The target is an HTH marR-type domain-containing protein.

Target sequence: MKTSESRYCKCMYFASGALARKMEKLAIDTWKKVGLSPSHAYLLMMVIDDPGIQPGTLASELQLSPSTVTRLIEKLEEKKLVVRTNEGKLTNVYPTPKGKDLLPKLKSCVAEFHDSYSAILGKEESARLVHNINKITDKLFP

Starting minibinder sequence: SVFSKEEKYRIEIQYKLEDVKRLRKRIAKHGHHGHAGDLERQKKEYERLVAAFKQAKSVEELEKILKAVSRLKRELRAQQ

Predicted starting complex, target first:
């Protein structure tokens, strides 16, 4: 059944939730080749881009709770892709050489994911949709 | 832990030395004349820490280097 054929298709809660779940499925299929979930992959890319980044900054940028960010970092540490260090009361997150070695595949996945939904929607429509989603989201929880 | 103390220290020292190098260059480019003596001392300390890191064999040596590079980085950040 298409989402537009559901009795709740005009409800933002149902429509946005269905989109999020389908985009997650598409993203999981894309990042599968690096052995990481999309959330772990984006977190790792942020750590590579900003070595020493703090968990609080990761939480803010990824729009995730602190406990979720901690679980993601713990998994990446288990895989030896990042390391946490302490500086006083602060926790810093650094990429390892093994984590940095994944960057070409991670960037390839970003491009592949973008292409997969852009092929369905068209490039201009995709960009407008992302812009409008961010605009709406910013107004709901400023 | 998945990482030994030595592994963690070496990773952190390497990134902090890169940060120190970057901060020194930025301050030297945009700094006023009042920083000239500090920058020369800081350059010599950076070079000493790079050499010490290359020669370090023990966790104790690495810990001392980490403390010194962290202190140097904080000093440079305060001058921005």
């Amino acid at each position: 059944m298409k989402t537009s054929e559901s009795r709740y298709c005009k409800c933002m809660y149902f429509a946005s939730g269905a989109l999020a779940r389908k985009m997650e499925k598409l993203a999981i299929d894309t990042w599968k080749k690096v052995g990481l979930s999309p959330s772990h992959a984006y977190l790792l890319m942020m750590v590579i881009d900003d070595p020493g980044i703090q968990p609080g900054t990761l939480a803010s940028e990824l729009q995730l709770s602190p406990s979720t960010v901690t679980r993601l970092i713990e998994k990446l540490e288990e895989k030896k892709l990042v390391v946490r260090t302490n500086e006083g009361k602060l926790t810093n997150v650094y990429p390892t050489p093994k984590g940095k070695d994944l960057l070409p595949k991670l960037k390839s996945c970003v491009a592949e994911f973008h292409d997969s939904y852009s092929a369905i929607l068209g490039k201009e429509e995709s960009a407008r949709l992302v812009h409008n989603i961010n605009k709406i989201t910013d107004k709901l929880f400023p | 832990s998945v990482f030994s103390k030595e592994e963690k220290y070496r990773i952190e020292i390497q990134y902090k030395l890169e940060d120190v190098k970057r901060l020194r260059k930025r301050i030297a480019k945009h700094g006023h004349h009042g920083h000239a003596g500090d920058l020369e001392r800081q350059k010599k300390e950076y070079e000493r820490l790079v050499a010490a890191f290359k020669q370090a064999k023990s966790v104790e040596e690495l810990e001392k280097i980490l403390k010194a590079v962290s202190r140097l980085k904080r000093e440079l950040r305060a001058q921005q």

Every structure described here is predicted, and every effect comes from a computed assessment of the interface rather than from a measurement.

## Step 1: binder position 19

With glutamine in place of Asp19, the modelled interface is essentially unchanged. Asp19, in the binder's first helix, makes no lasting contact with the target. The longer glutamine, whose amide can donate a hydrogen bond, forms one with the backbone of target Pro51. The bond brings no clear gain here, and the starting design remains the running best.

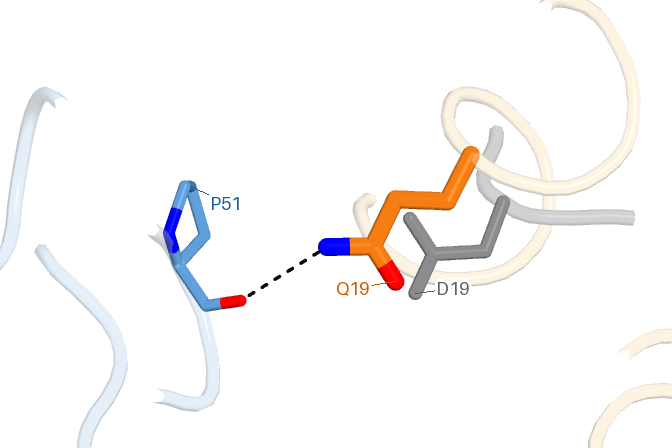
Glutamine in place of Asp19 near target Pro51, with the old side chain in gray, the new one in orange and the target in blue. Here and below, any dashes link polar atoms that lie close in one sampled model; the text counts only contacts that most of the models share.

## Step 2: binder positions 8, 11 and 15

Phenylalanine in place of both Lys8 and Ile11, with histidine in place of Tyr15, makes the modelled interface deteriorate sharply. In the running best, Lys8 and Ile11 rest against Val83 on a target strand. Tyr15 lies against the target's Pro51, Tyr94 and Pro95 and hydrogen-bonds to the Pro95 backbone. The variant cannot be placed reliably on the target. Crowding by the new rings is possible, but no single substitution can be blamed, and none is kept.

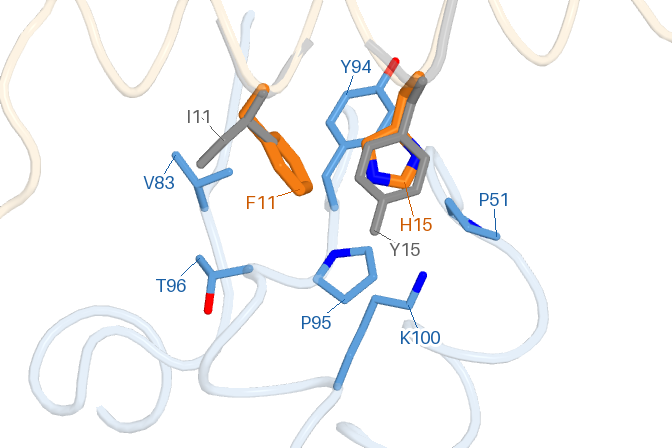
Histidine in place of Tyr15 and phenylalanine in place of Ile11, laid onto the earlier design's pose beside target Pro51, Val83, Tyr94 and Pro95.

## Step 3: binder position 12

Isoleucine in place of Glu12 causes a large deterioration in the modelled interface. Glu12, in the first helix, touches the target's Thr85 and Tyr94 and hydrogen-bonds to Thr85, although it sits near the like-charged target Glu87. Isoleucine keeps the packing but cannot make the bond, and the salt bridge from binder Arg74 to Glu87 also disappears. Binder Val2 gains contact with target Glu78, and binder Ile11 with target Thr96 and Pro97. The lost polar interactions appear to outweigh these gains and the relief of charge repulsion, so Glu12 stays.

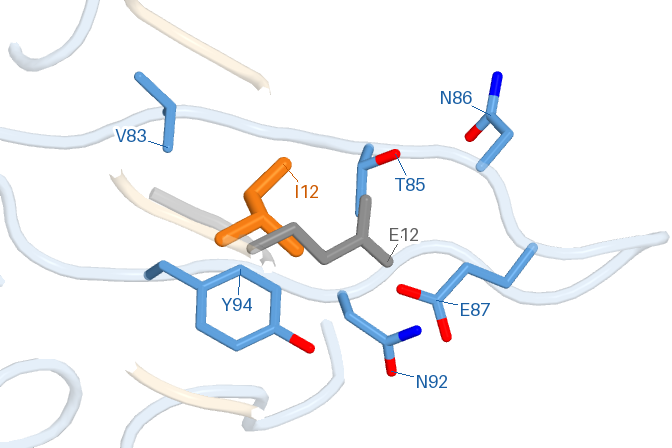
Isoleucine in place of Glu12, with target Thr85, Glu87 and Tyr94.

## Step 4: binder position 8

The substitution is isoleucine in place of Lys8, and the modelled interface deteriorates. Either side chain leans on target Val83, and binder Ile11 now also reaches target Thr96. The contacts do not explain the decline, but a hydrophobic partner for a valine is evidently not an automatic gain. Lys8 is retained.

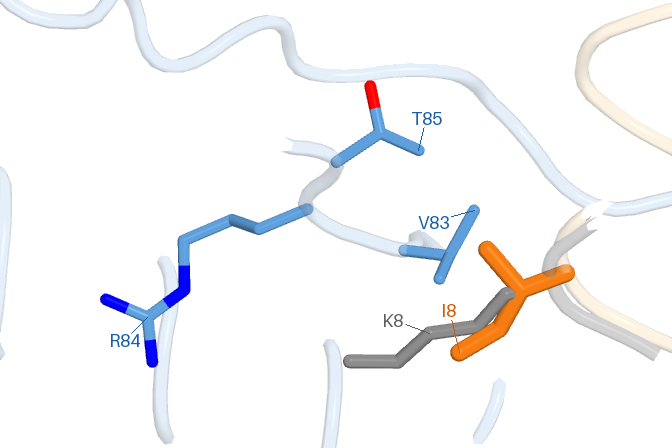
Isoleucine in place of Lys8, with target Val83, Arg84 and Thr85.

## Step 5: binder position 2

When the binder carries arginine in place of Val2, the modelled interface deteriorates. Valine, in the N-terminal loop, sits against target Lys80, whereas arginine finds no stable partner. A compact nonpolar group probably suits the hydrocarbon stem of that lysine better than a long side chain of the same charge. The running best keeps its valine.

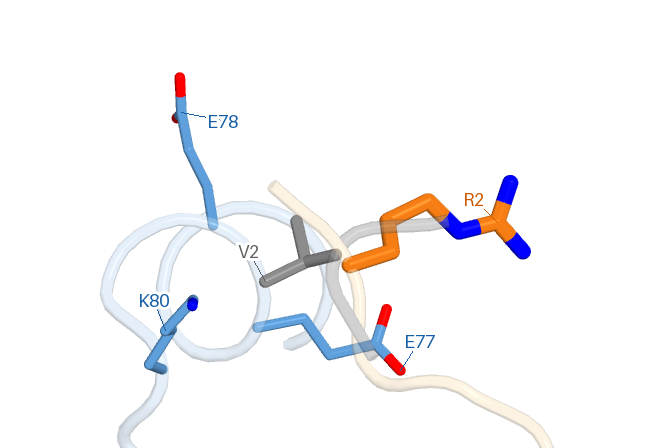
Arginine in place of Val2, with target Glu77, Glu78 and Lys80.

## Step 6: binder positions 3, 8 and 12

This step combines tryptophan in place of Phe3 with leucine in place of both Lys8 and Glu12, and the modelled interface deteriorates severely. Phe3, in the N-terminal loop, normally nestles among the target's Glu77, Lys80, Val82, Val83 and Thr96. The variant has no dependable bound arrangement from which to read contacts. Tryptophan may be too large for the site, but the Lys8 contact with target Val83 is also altered, and leucine cannot reproduce the Glu12 bond to target Thr85. The causes cannot be separated, and the set is dropped.

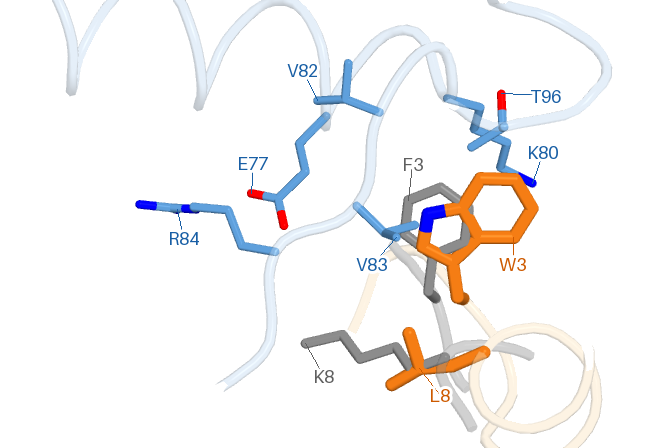
Tryptophan in place of Phe3 and leucine in place of Lys8, with target Glu77, Lys80, Val82, Val83 and Thr96.

## Step 7: binder position 11

With valine in place of Ile11, the modelled interface deteriorates. Valine preserves the contact with target Val83 and adds one with target Tyr94, so the contacts alone do not account for the result. Being one carbon smaller, it may fill the space between the binder's helix and the target's strands less completely. Ile11 stays.

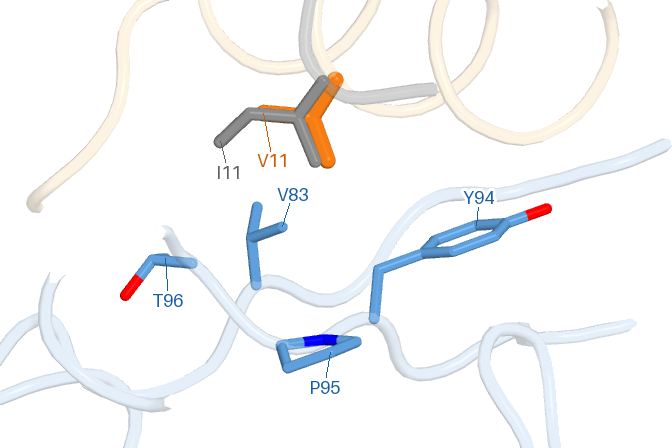
Valine in place of Ile11, with target Val83, Tyr94, Pro95 and Thr96.

## Step 8: binder position 8

Glutamate in place of Lys8 leads the modelled interface to deteriorate. Glutamate still touches target Val83, and binder Val2 picks up target Glu77, so no lost contact explains the effect. Since isoleucine also fares worse than lysine, length or positive charge may matter here, although Lys8 forms no salt bridge with the target. The running best is unaltered.

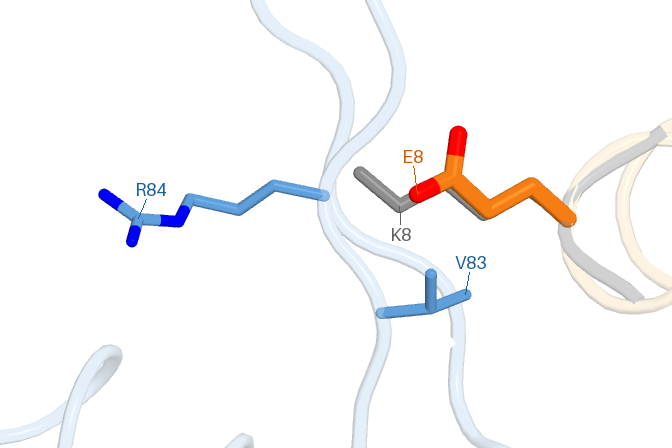
Glutamate in place of Lys8, with target Val83 and Arg84.

## Step 9: binder position 16

Given isoleucine in place of Lys16, the modelled interface deteriorates markedly. Lys16 extends from the first helix to form a salt bridge with target Glu87. Isoleucine is short and uncharged, and only grazes target Tyr94. Binder Glu12 also ceases to lie close to Glu87, but easing that repulsion seems not to repay the loss of the bridge. Lys16 is kept.

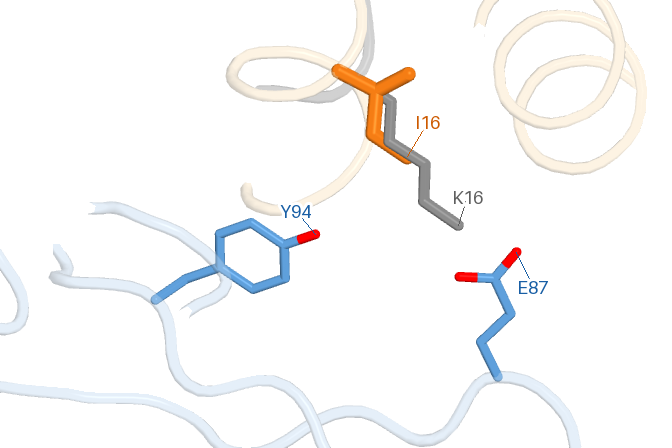
Isoleucine in place of Lys16, with target Glu87 and Tyr94.

## Step 10: binder positions 12, 54 and 71

Here the binder has methionine in place of Glu12, glutamate in place of Lys54 and alanine in place of Arg71; the modelled interface deteriorates. Methionine lies along the target's Thr85, Glu87 and Tyr94 but makes no hydrogen bond to Thr85, and binder Arg74 again loses its salt bridge to Glu87. Positions 54 and 71, in the second and third helices, stay clear of the target before and after. The resemblance to step 3 points to position 12, although the other substitutions could act indirectly. None is carried forward.

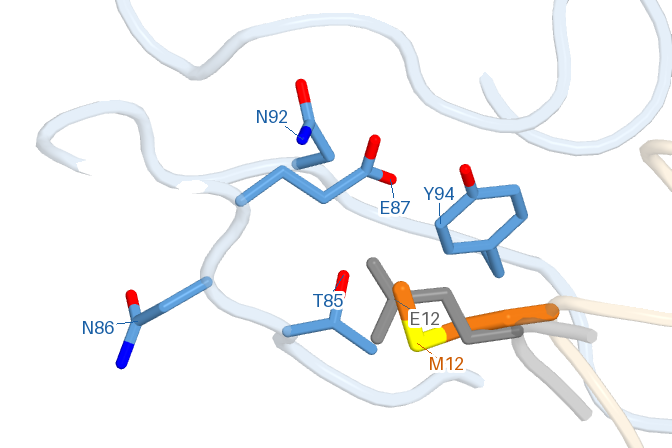
Methionine in place of Glu12, with target Thr85, Glu87 and Tyr94.

## Step 11: binder position 15

Lysine in place of Tyr15 produces a steep deterioration of the modelled interface. The prediction no longer settles on a trustworthy complex, so this position alone can disrupt the fit. Lysine may be unable to reproduce tyrosine's packing and backbone hydrogen bond among the target's Pro51, Tyr94 and Pro95, and its charge could be repelled by the nearby target Lys100. The substitution is discarded.

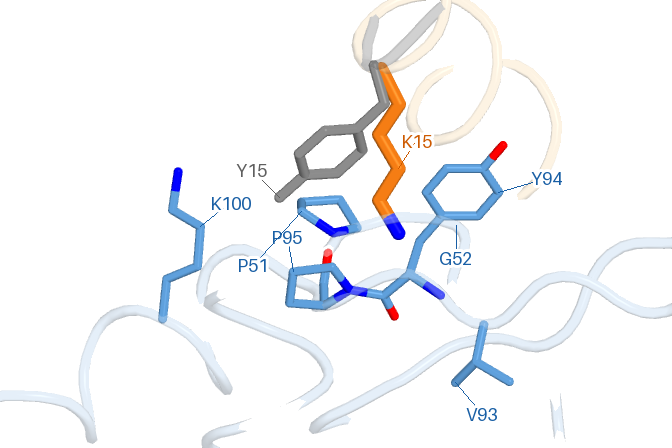
Lysine in place of Tyr15, laid onto the earlier design's pose beside target Pro51, Tyr94, Pro95 and Lys100.

## Step 12: binder position 16

With asparagine in place of Lys16, the modelled interface deteriorates greatly. As with isoleucine, the salt bridge to target Glu87 vanishes, binder Glu12 is no longer near that glutamate, and the new side chain merely brushes target Tyr94. Polarity alone seems to be no replacement for lysine's reach and charge, and Lys16 remains.

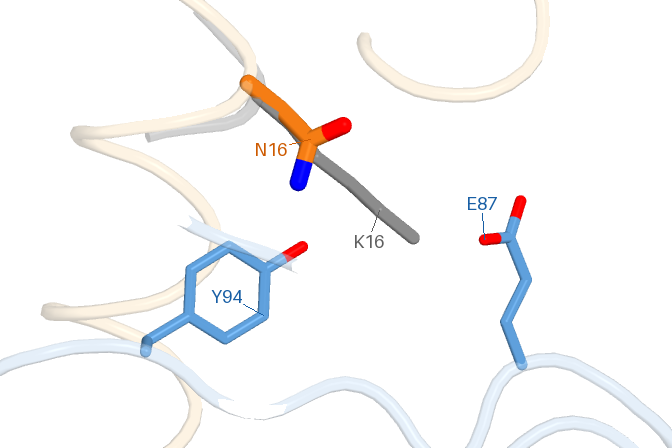
Asparagine in place of Lys16, with target Glu87 and Tyr94.

## Step 13: binder positions 16, 58 and 60

Isoleucine in place of Lys16 now comes with threonine in place of Ser58 and alanine in place of Glu60, and the modelled interface deteriorates sharply. Target Glu87 loses its salt bridges to both binder Lys16 and binder Arg74, while isoleucine only skims target Tyr94. Positions 58 and 60, in a loop and the third helix, do not engage the target in either design. Step 9 shows that the isoleucine suffices for a large decline, and its companions do not rescue it. The variant is set aside.

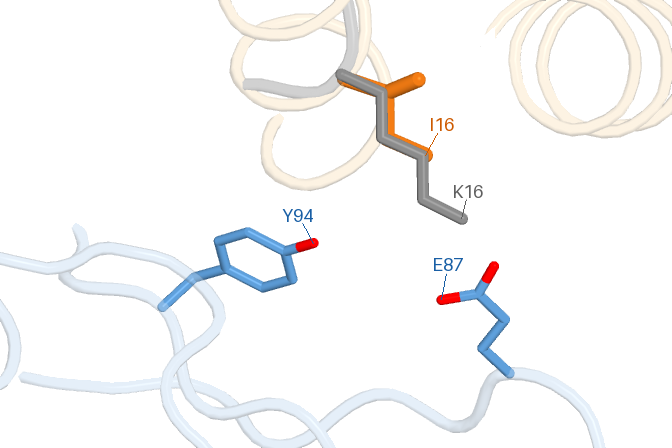
Isoleucine in place of Lys16 in the combined variant, with target Glu87 and Tyr94.

## Step 14: binder positions 3, 12 and 16

The substitutions are methionine in place of Phe3, glutamine in place of Glu12 and arginine in place of Lys16, and together they make the modelled interface deteriorate severely. Each preserves something of the original: hydrophobicity, hydrogen-bonding ability and positive charge, respectively. Yet the binder's position on the target becomes uncertain. Altering the ring beside target Val83 along with the partners of target Thr85 and Glu87 may be too much at once. The individual effects are unknown, and none of these substitutions is kept.

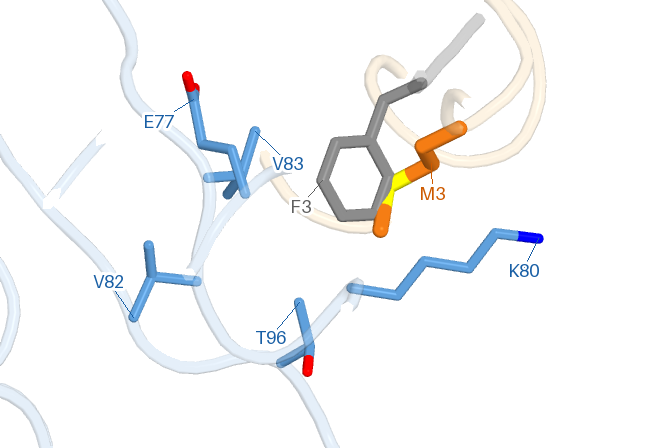
Methionine in place of Phe3, with target Glu77, Lys80, Val82, Val83 and Thr96.

## Step 15: binder positions 2, 14 and 15

With proline in place of Val2, alanine in place of Gln14 and asparagine in place of Tyr15, the modelled interface improves. Proline, compact and nonpolar like valine, keeps the contact with target Lys80 and adds target Glu77. Position 14 stays out of contact. Asparagine retains tyrosine's packing against the target's Pro51, Tyr94 and Pro95 and its hydrogen bond to the Pro95 backbone, and also bonds to target Lys100. Binder Ile11 gains target Thr96.

An amide can both donate and accept hydrogen bonds, which plausibly suits a site offering a backbone carbonyl and a lysine. No substitution is isolated, however, so the credit belongs to the set. This variant becomes the running best.

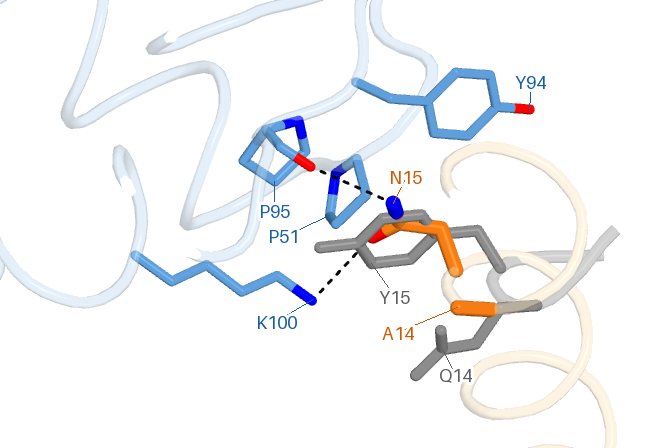
Asparagine in place of Tyr15 and alanine in place of Gln14, with target Pro51, Tyr94, Pro95 and Lys100.

## Step 16: binder position 3

Tyrosine in place of Phe3 brings a large deterioration in the modelled interface. In the running best, phenylalanine touches the target's Lys80, Val82, Val83 and Thr96. Tyrosine forms hydrogen bonds to the backbone of Lys80 and Val82 but gives up the packing against Val82. Its hydroxyl may displace the ring, or cost more to strip of water than the bonds return. Phe3 stays.

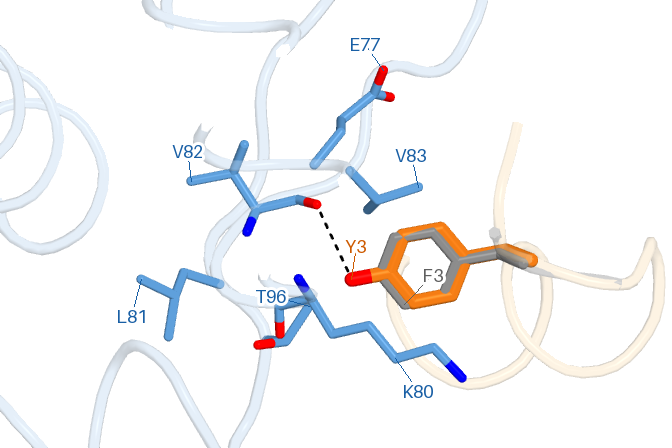
Tyrosine in place of Phe3, with target Lys80, Val82, Val83 and Thr96.

## Step 17: binder position 19

Glutamine in place of Asp19 is tried on the current running best, and the modelled interface improves. As in step 1, where there was no clear gain, a residue without lasting target contact gives way to one that hydrogen-bonds to the backbone of target Pro51. The contacts do not explain the different outcome. One possibility is that the smaller asparagine at binder position 15, a helical turn away and also touching Pro51, lets the glutamine sit more favorably. The substitution is carried forward.

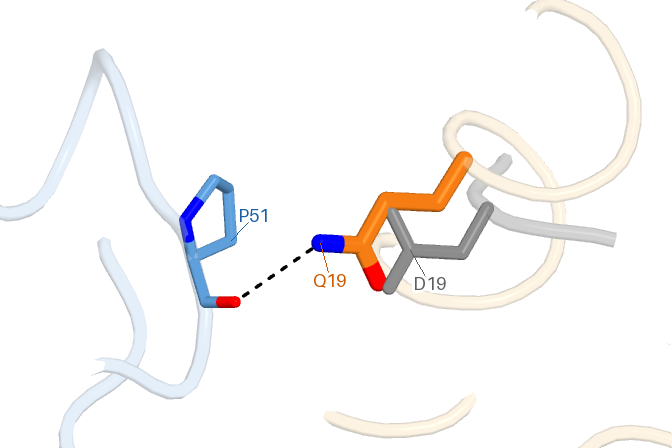
Glutamine in place of Asp19 in the design from step 15, with target Pro51.

## The final design

The best design overall comes from step 17. It has proline in place of Val2, alanine in place of Gln14, asparagine in place of Tyr15 and glutamine in place of Asp19. Its modelled interface improves on the starting one and is predicted with confidence.

Final sequence: SPFSKEEKYRIEIANKLEQVKRLRKRIAKHGHHGHAGDLERQKKEYERLVAAFKQAKSVEELEKILKAVSRLKRELRAQQ

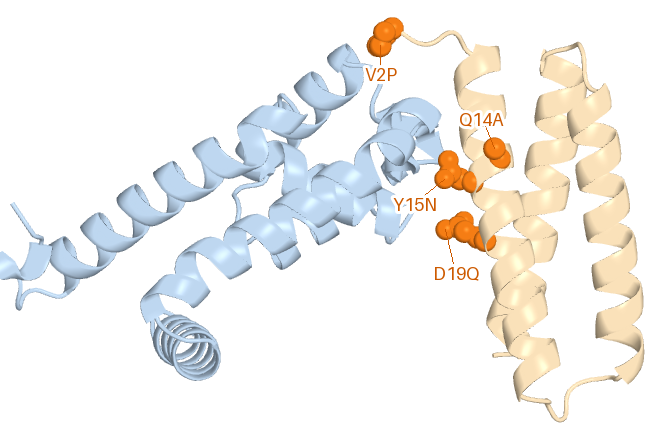
The whole final complex, with the target in pale blue, the binder in pale orange and the side chains that differ from the start as orange spheres.

## What the target wants from a binder

The predictions favor an interface carried by the binder's N-terminal loop and first helix. In the loop, they favor a compact nonpolar residue at position 2 against the target's Glu77 and Lys80, and phenylalanine at position 3 among its Glu77, Lys80, Val83 and Thr96. In the helix, binder Lys8 and Ile11 cover target Val83, and binder Glu12 lies against target Thr85 and Tyr94. Neutral amides are favored farther along. Binder Asn15 bonds to the target's Pro95 backbone and Lys100, and binder Gln19 to its Pro51 backbone, although Asn15 is tested only in combination and Gln19 helps only after step 15.

The predictions also favor keeping binder Lys16 and Glu12, whose replacement is costly in the starting design. The final model, however, shows neither the salt bridges to target Glu87 nor the hydrogen bond to target Thr85, so their importance may depend on the rest of the design.

On the binder, the predictions argue against arginine at position 2, tyrosine at 3, isoleucine or glutamate at 8, valine at 11, hydrophobic residues at 12, lysine at 15 and short uncharged residues at 16. Added contacts alone are a poor guide on this surface, since several variants gain them while the modelled interface deteriorates.